# Reading an Interface, Edit by Edit: A Minibinder on a DUF1508 Domain

The target is a DUF1508 domain-containing protein from Actinomycetes, and the binder is a 90-residue minibinder. Every structure and outcome here is computed, a prediction read from a modelled interface and not a laboratory measurement. Whether any of these designs really binds is unknown.

Target sequence: MASGRFRWQLKAPNGRVVAVSSPVYESAAEAERAFTELAAAGPTLVARITHVREGIGWIWALPGVRGNPVARSSRAYERYATCQNAFRRFVALLAKPDLPAGPGLPR

Starting binder sequence: PKKKIPLKDGTEVKLPDGIKVKFSILEKDGKKKILAEVKRPFGKTQKFIIDQVYTKNLEVELHESPDGTTYAFIFKVEDGSEYVLFIRAN

Modelled complex:
């Protein structure tokens, strides 16, 4: 039996992955449900922006209920302002009504 | 635009479209947390915890997007990270 190794991804219209789920799910359906619940919260979200360490950069992450992150930026950003803007773009993408069952969802 | 808002227990910020954000300071075992409550005119109050806040000189920085449709409350916390409470207004 294959263990679940599914993550959802959110892609921007230009094809770049903006965000990924932090957890790994056991099924595609579970990953999709987690993303749908996140999108429903989208008008108001909290992110933690952290400097990973010198030379790597800044990431954003959405804290979970029990402290386990729900989602994170797909990459680190060299500047804090760029990371903050990336989070704003992520929230804007979540507001779109045609959010994917798209190629960013895990198999 | 951005501005800094000193935080005291019960500080309330009114945003456009009837959105209100209230900050409560929670203290336990000498540590402080901020409870942010976001109330929209036609919605349930959403609650968020900002952890690891400083014990004195609490403040939040409010950023408004150029088109006035989004707001970010930025909290600097003790480990050098920042929380961003993002609110989309209409």
């Amino acid at each position: 039996m294959a263990s679940g190794r599914f993550r959802w991804q959110l892609k921007a219209p230009n094809g770049r992955v903006v965000a990924v789920s932090s957890p790994v799910y056991e099924s595609a359906a579970e990953a999709e449900r987690a993303f749908t619940e996140l999108a429903a919260a989208g008008p108001t979200l909290v992110a933690r922006i952290t400097h990973v360490r010198e030379g790597i950069g800044w990431i954003w992450a959405l804290p979970g209920v029990r402290g386990n992150p729900v989602a994170r930026s797909s990459r680190a950003y060299e500047r804090y302002a760029t990371c903050q803007n990336a989070f704003r773009r992520f929230v804007a993408l979540l507001a779109k009504p045609d959010l994917p069952a798209g190629p960013g969802l895990p198999r | 635009p951005k501005k800094k808002i000193p935080l005291k227990d019960g500080t309330e910020v009114k945003l456009p479209d009837g959105i209100k954000v209230k900050f409560s300071i929670l203290e336990k075992d000498g540590k402080k947390k901020i409870l942010a409550e976001v109330k929209r005119p036609f919605g349930k109050t959403q609650k968020f915890i900002i952890d690891q806040v400083y014990t004195k000189n609490l403040e939040v920085e409010l950023h408004e997007s150029p088109d006035g449709t989004t707001y970010a409350f930025i909290f600097k916390v003790e480990d050098g990270s920042e929380y961003v409470l993002f609110i989309r207004a209409n």

The starting design lays its last strand alongside a target strand. Backbone hydrogen bonds pair the binder's Glu82, Val84, Phe86 and Arg88 with the target's Ile49, Ala47, Leu45 and Pro43. Around this ladder, the binder's Val38, Arg40, Gln46 and Phe48 gather near the target's Thr44, while Gln52, Asp79 and Ser81 reach its Arg48. Phe86 also meets a target helix at Phe87, Arg88 and Val91.

Each variant below changes the working design, the best one so far.

## 1. Y83F + V84A

Both edits fall on the binder's last strand. Tyr83 lies against the target's Val46 and Arg48. Val84 touches Ile49 and Phe87, and its backbone bonds to Ala47.

The variant is predicted to destabilize the complex strongly, so the working design stays as it was. The model finds no placement reliable enough to read new contacts from. Alanine is smaller than valine and phenylalanine lacks tyrosine's hydroxyl, so either loss may contribute.

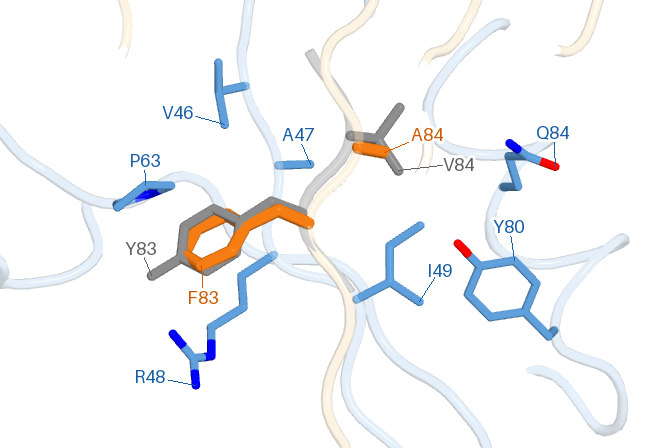
Y83F and V84A near the target's Val46, Ala47, Arg48 and Ile49, with the old side chains gray, the new ones orange and the target's residues blue. Only one of the repeated predictions is pictured each time, with dashes for its possible hydrogen bonds; the discussion ignores those that don't recur across predictions.

## 2. S81T + E82H

Ser81 hydrogen-bonds to the target's Arg48 and touches Thr50. Next to it, Glu82 hydrogen-bonds to the target's Tyr80 and lies against it, while its backbone pairs with Ile49.

This variant is predicted to destabilize the complex, and neither edit is kept. Its contacts cannot be read with any certainty. One likely factor is the loss of glutamate's negative charge beside Tyr80, though the threonine may matter too.

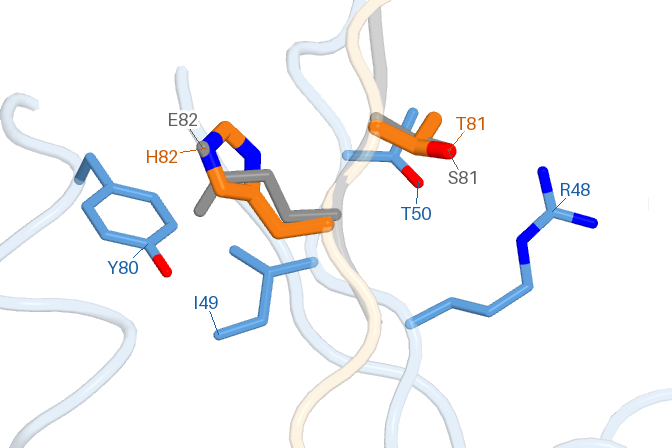
E82H and S81T beside the target's Arg48, Ile49, Thr50 and Tyr80.

## 3. R40I + V84A

Arg40, in a binder loop, rests on the target's Pro43 and hydrogen-bonds to Thr44. Val84 is again the residue touching Ile49 and Phe87.

A strong destabilization of the complex is predicted, and the working design is unchanged. The modelled arrangement is too uncertain to show what replaces the old contacts. Isoleucine cannot make arginine's side-chain hydrogen bond, and alanine offers less surface than valine; the pairing leaves their shares unknown.

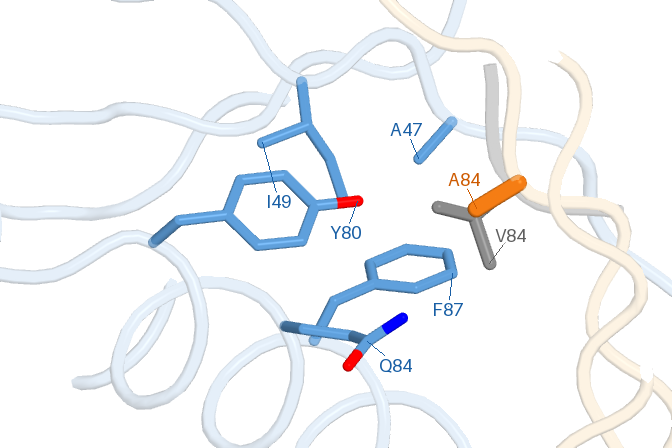
V84A facing the target's Ala47, Ile49, Tyr80, Gln84 and Phe87.

## 4. S81T + L85I

Ser81 holds its hydrogen bond to the target's Arg48 and its contact with Thr50. Leu85, farther along the same strand, lies against the target's Val46.

The variant is predicted to destabilize the complex by a large margin, and both edits are dropped. No dependable interface emerges from the model. Both replacements are conservative, so the old contacts alone do not explain so large a drop.

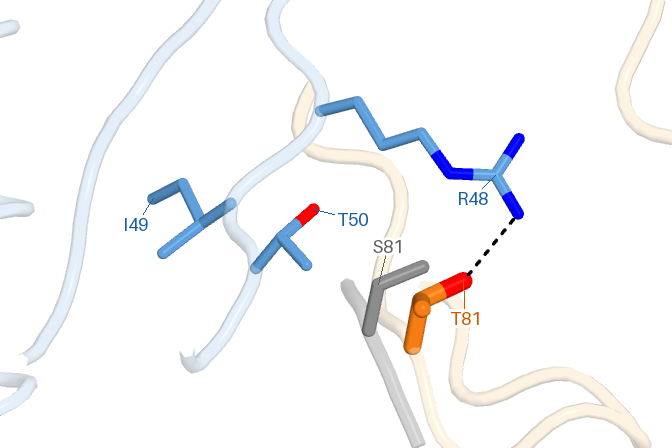
S81T near the target's Arg48, Ile49 and Thr50.

## 5. R40E + Q52K

Two loop residues change. Arg40 contacts the target's Pro43 and Thr44, and Gln52 hydrogen-bonds to the target's Arg48.

Together they are predicted to destabilize the complex, and the working design stands. The new contacts are unresolved. Q52K puts a positive charge where the old residue met a positive arginine, so repulsion is a reasonable suspect; R40E, which reverses a charge, may also contribute.

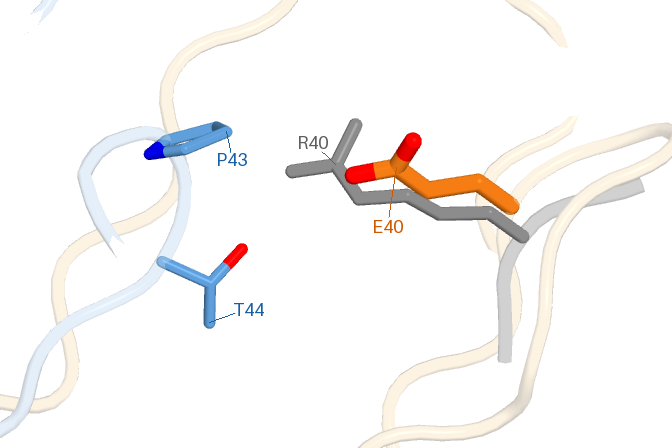
R40E beside the target's Pro43 and Thr44.

## 6. A72L + E82D

Ala72, on the neighboring strand, only grazes the target's Arg88. Glu82 bonds to the target's Tyr80 through its side chain and to Ile49 through its backbone.

This variant is predicted to stabilize the complex, and both edits enter the working design. Leu72 now lies against the target's Gln84 and Arg88, while Asp82 keeps every contact Glu82 had. The binder's Phe86 trades contact with Arg88 for contact with Pro43. The larger leucine probably helps by covering more of the target, though the aspartate may share the credit.

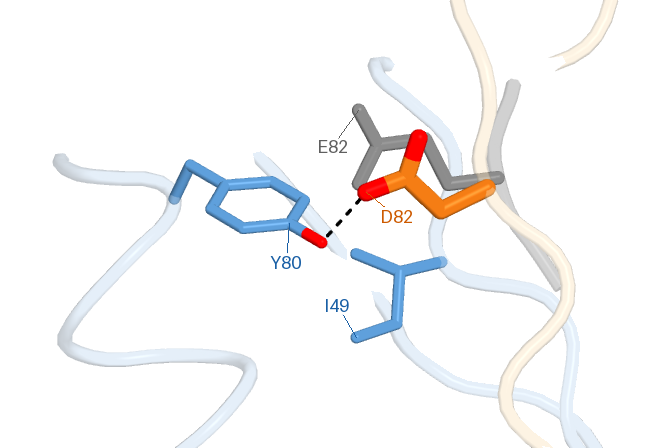
E82D next to the target's Ile49 and Tyr80.

## 7. F86R + I87R

Phe86 now touches the target's Pro43, Phe87 and Val91, with its backbone bonded to Leu45. Its neighbor Ile87 has only slight contact with Pro43 and Thr44.

The prediction is a strongly destabilized complex, and the working design does not change. The variant gives no trustworthy set of contacts. Swapping phenylalanine for a charged arginine in a largely greasy pocket is a likely cost, with the second arginine's part unresolved.

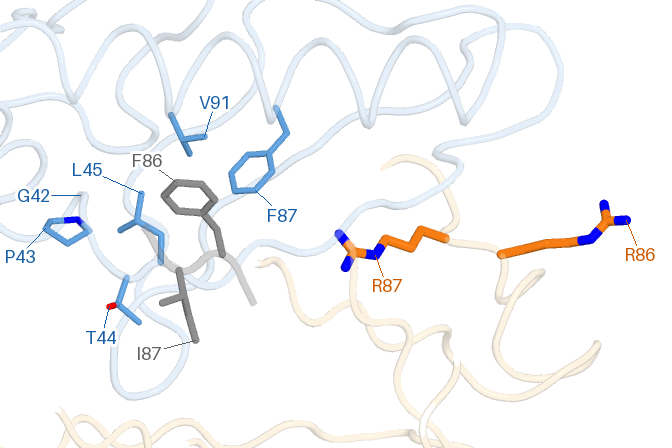
F86R and I87R, laid onto the earlier design's pose, near the target's Pro43, Leu45, Phe87 and Val91.

## 8. L85F + F86W

Leu85 lies against the target's Val46. Phe86 fills the space by Pro43, Phe87 and Val91.

Enlarging both side chains is predicted to destabilize the complex strongly, so neither is carried forward. The model cannot place the result with assurance. Both new residues are still hydrophobic, which suggests that size, more than greasiness, is the trouble.

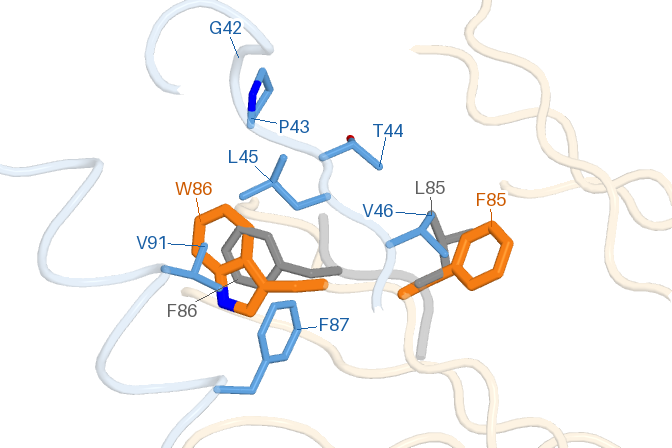
F86W and L85F around the target's Pro43, Val46, Phe87 and Val91.

## 9. F48W + S81Q

Phe48, on a middle strand of the binder, touches the target's Thr44 and Val46. Ser81 hydrogen-bonds to Arg48 and meets Thr50.

The complex is predicted to be strongly destabilized, and the working design is retained. Where the new side chains settle is unclear. Each is bulkier than the one it replaces, so crowding is possible, at one position or both.

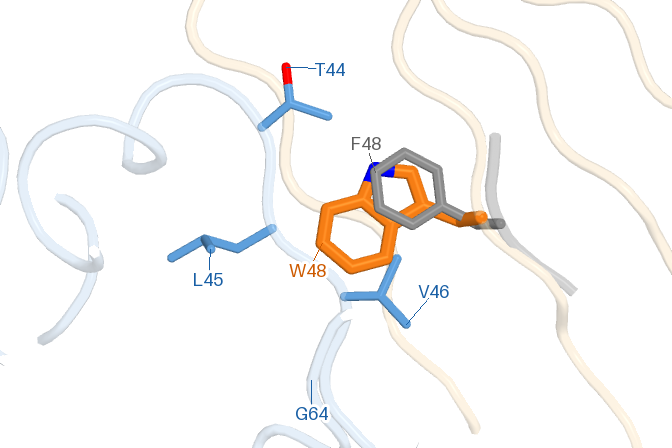
F48W near the target's Thr44, Leu45, Val46 and Gly64.

## 10. V77S + R88F

Val77 comes only marginally close to the target's Arg48. The binder's own Arg88 rests on the target's Pro43 and bonds to it through its backbone.

This variant is predicted to destabilize the complex by a wide margin, and both edits are left behind. Its interface is not reliably modelled. R88F removes a positive charge and V77S removes a hydrophobic side chain, but the earlier contacts do not show which matters.

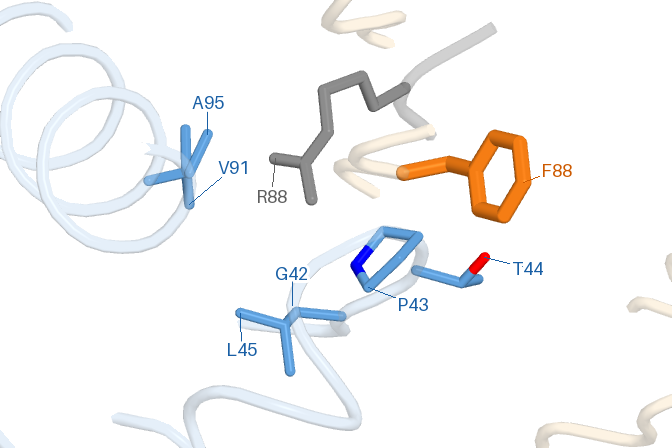
R88F, laid onto the earlier design's pose, near the target's Pro43, Thr44, Val91 and Ala95.

## 11. L72V + S81D

Leu72 covers part of the target's Gln84 and Arg88. Ser81 hydrogen-bonds to the target's Arg48 and touches Thr50.

A large destabilization is predicted, and the working design keeps its leucine and serine. Here the contacts can be read: Val72 just brushes Gln84, while Asp81 forms a salt bridge with Arg48 and hydrogen-bonds to the backbone of His51. Valine's smaller size may account for the lost coverage at 72, yet the gains at 81 make so large a drop hard to explain.

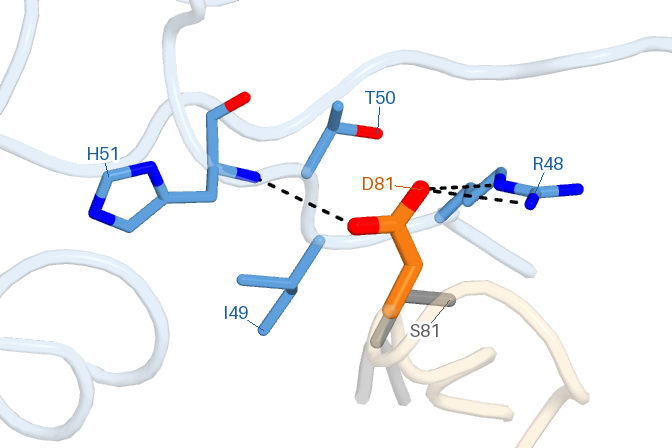
S81D beside the target's Arg48, Ile49, Thr50 and His51.

## 12. H63Q + A89L

The binder's His63 hydrogen-bonds to the target's Arg88. Ala89, near the binder's end, has no lasting contact with the target.

The variant is predicted to stabilize the complex, and both edits join the working design. Gln63 keeps the hydrogen bond to Arg88, and Leu89 still touches nothing on the target. The contacts therefore do not explain the gain, and either edit could be its source.

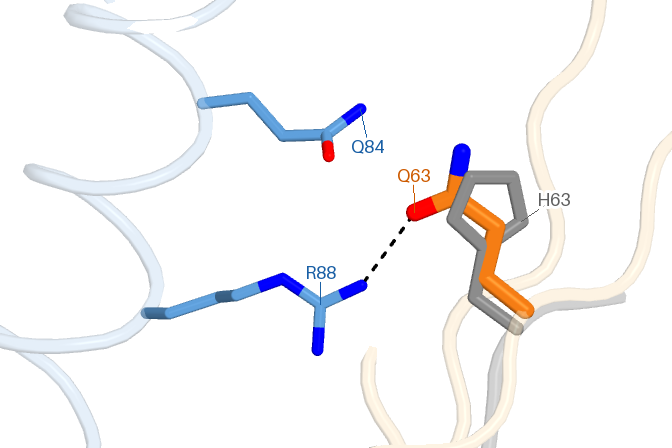
H63Q near the target's Gln84 and Arg88.

## 13. R40K + I74L

Arg40 now makes two side-chain hydrogen bonds, one to Thr44 and one to the backbone of Pro43. Ile74 sits at the fringe, near the target's Tyr80 and Gln84.

The pair is predicted to destabilize the complex strongly, so the working design holds. Lys40 keeps the bond to Thr44 but loses the one to Pro43, and Leu74 remains at the fringe. Lysine preserves the charge but has fewer hydrogen-bonding groups than arginine, a plausible part of the cost.

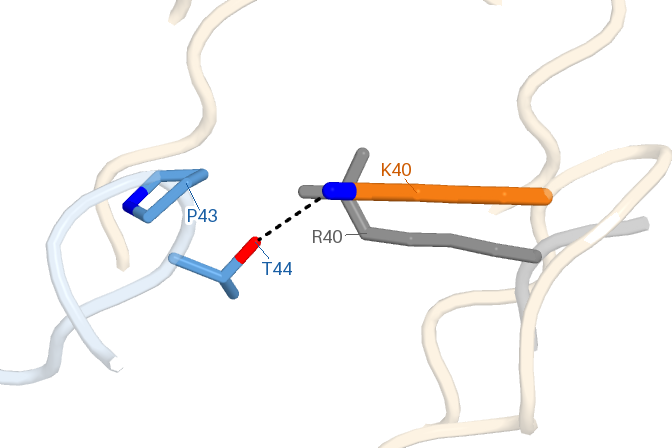
R40K beside the target's Pro43 and Thr44.

## 14. Q46Y + V84Y

Gln46 hydrogen-bonds to the target's Thr44 and lies against it. Val84 touches Ile49 and Phe87, with its backbone paired to Ala47.

This variant is predicted to stabilize the complex, and both tyrosines are carried forward. Tyr46 keeps its contact with Thr44 without the hydrogen bond. Tyr84 keeps all of valine's contacts, adds Tyr80 and Gln84, and hydrogen-bonds to both. Elsewhere, Leu72 lets go of Gln84 and Arg88, and the binder's Arg88 gains contact with Ala95. The large, partly polar Tyr84 is the likelier contributor, though the edits were not tested apart.

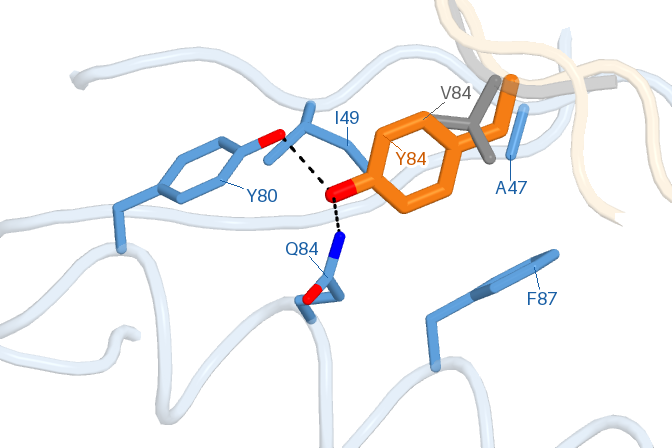
V84Y facing the target's Ala47, Ile49, Tyr80, Gln84 and Phe87.

## 15. D82M + F86T

Asp82 hydrogen-bonds to the target's Tyr80 and pairs with Ile49 through its backbone. Phe86 touches Phe87 and Val91, its backbone bonded to Leu45.

The complex is predicted to be strongly destabilized, and the working design is untouched. Both backbone pairings survive. Met82 still touches Tyr80 but loses the hydrogen bond; Thr86 gains a side-chain bond to Leu45's backbone but loses Val91. Less hydrophobic cover from the smaller threonine is one probable cause, and the missing acid another.

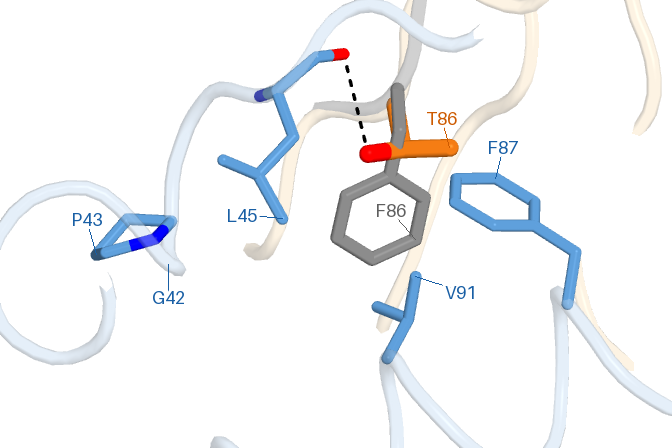
F86T near the target's Pro43, Leu45, Phe87 and Val91.

## 16. Q63Y + D79W

Gln63 hydrogen-bonds to the target's Arg88, and Asp79 forms a salt bridge with its Arg48.

The variant is predicted to destabilize the complex, and neither edit is kept. Tyr63 barely reaches Arg88, and Trp79 only skims His51. Gly80 gains a backbone bond to His51, but Ser81 loses Thr50 and Tyr83 loses Val46. Tryptophan has no charge with which to pair with Arg48, a likely part of the loss.

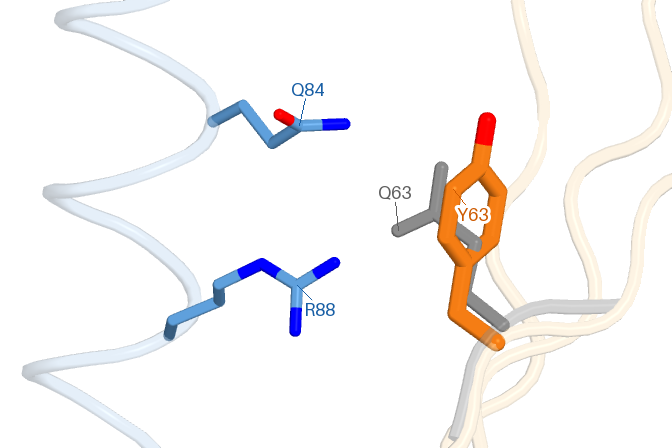
Q63Y near the target's Gln84 and Arg88.

## The final design

The best design overall is the Q46Y + V84Y variant, which also carries A72L, E82D, H63Q and A89L. It is predicted to stabilize the complex strongly relative to the start.

Final binder sequence: PKKKIPLKDGTEVKLPDGIKVKFSILEKDGKKKILAEVKRPFGKTYKFIIDQVYTKNLEVELQESPDGTTYLFIFKVEDGSDYYLFIRLN

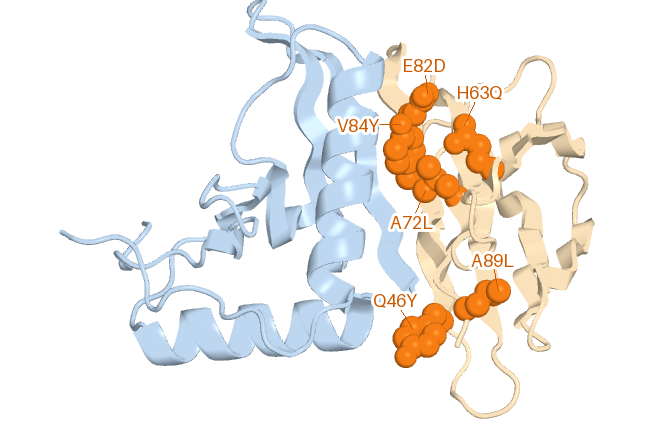
The whole final complex, with the target pale blue, the binder pale orange and the side chains that differ from the start shown as orange spheres.

## What this target wants from a binder

The predictions favor a binder strand paired with the target's 43 to 49 stretch, with side chains chosen position by position. Because edits came in pairs, these lessons are leanings, not proofs.

At 86, phenylalanine suits the hydrophobic patch by Phe87 and Val91; variants with arginine, tryptophan or threonine there all fared badly. At 84, size seems to help: tyrosine appears in a favored variant and alanine in two disfavored ones. At 82, a short acid that bonds to Tyr80 looks best, while histidine and methionine appear only in losing pairs.

Near the target's Arg48, the predictions favor keeping Asp79, Gln52 and the small Ser81. Avoid adding positive charge here, and do not assume that another salt bridge will help: S81D formed one in a variant that still fell sharply. At 40, arginine outlasts isoleucine, glutamate and lysine, in keeping with its hydrogen bonds to Pro43 and Thr44.

Leu85 and Phe48 are best left at their present size, and Gln63 is worth keeping for its bond to the target's Arg88. Tyr46 and Leu72 came in with favored pairs, but their own worth is unsettled, as is that of Leu89, which touches nothing on the target.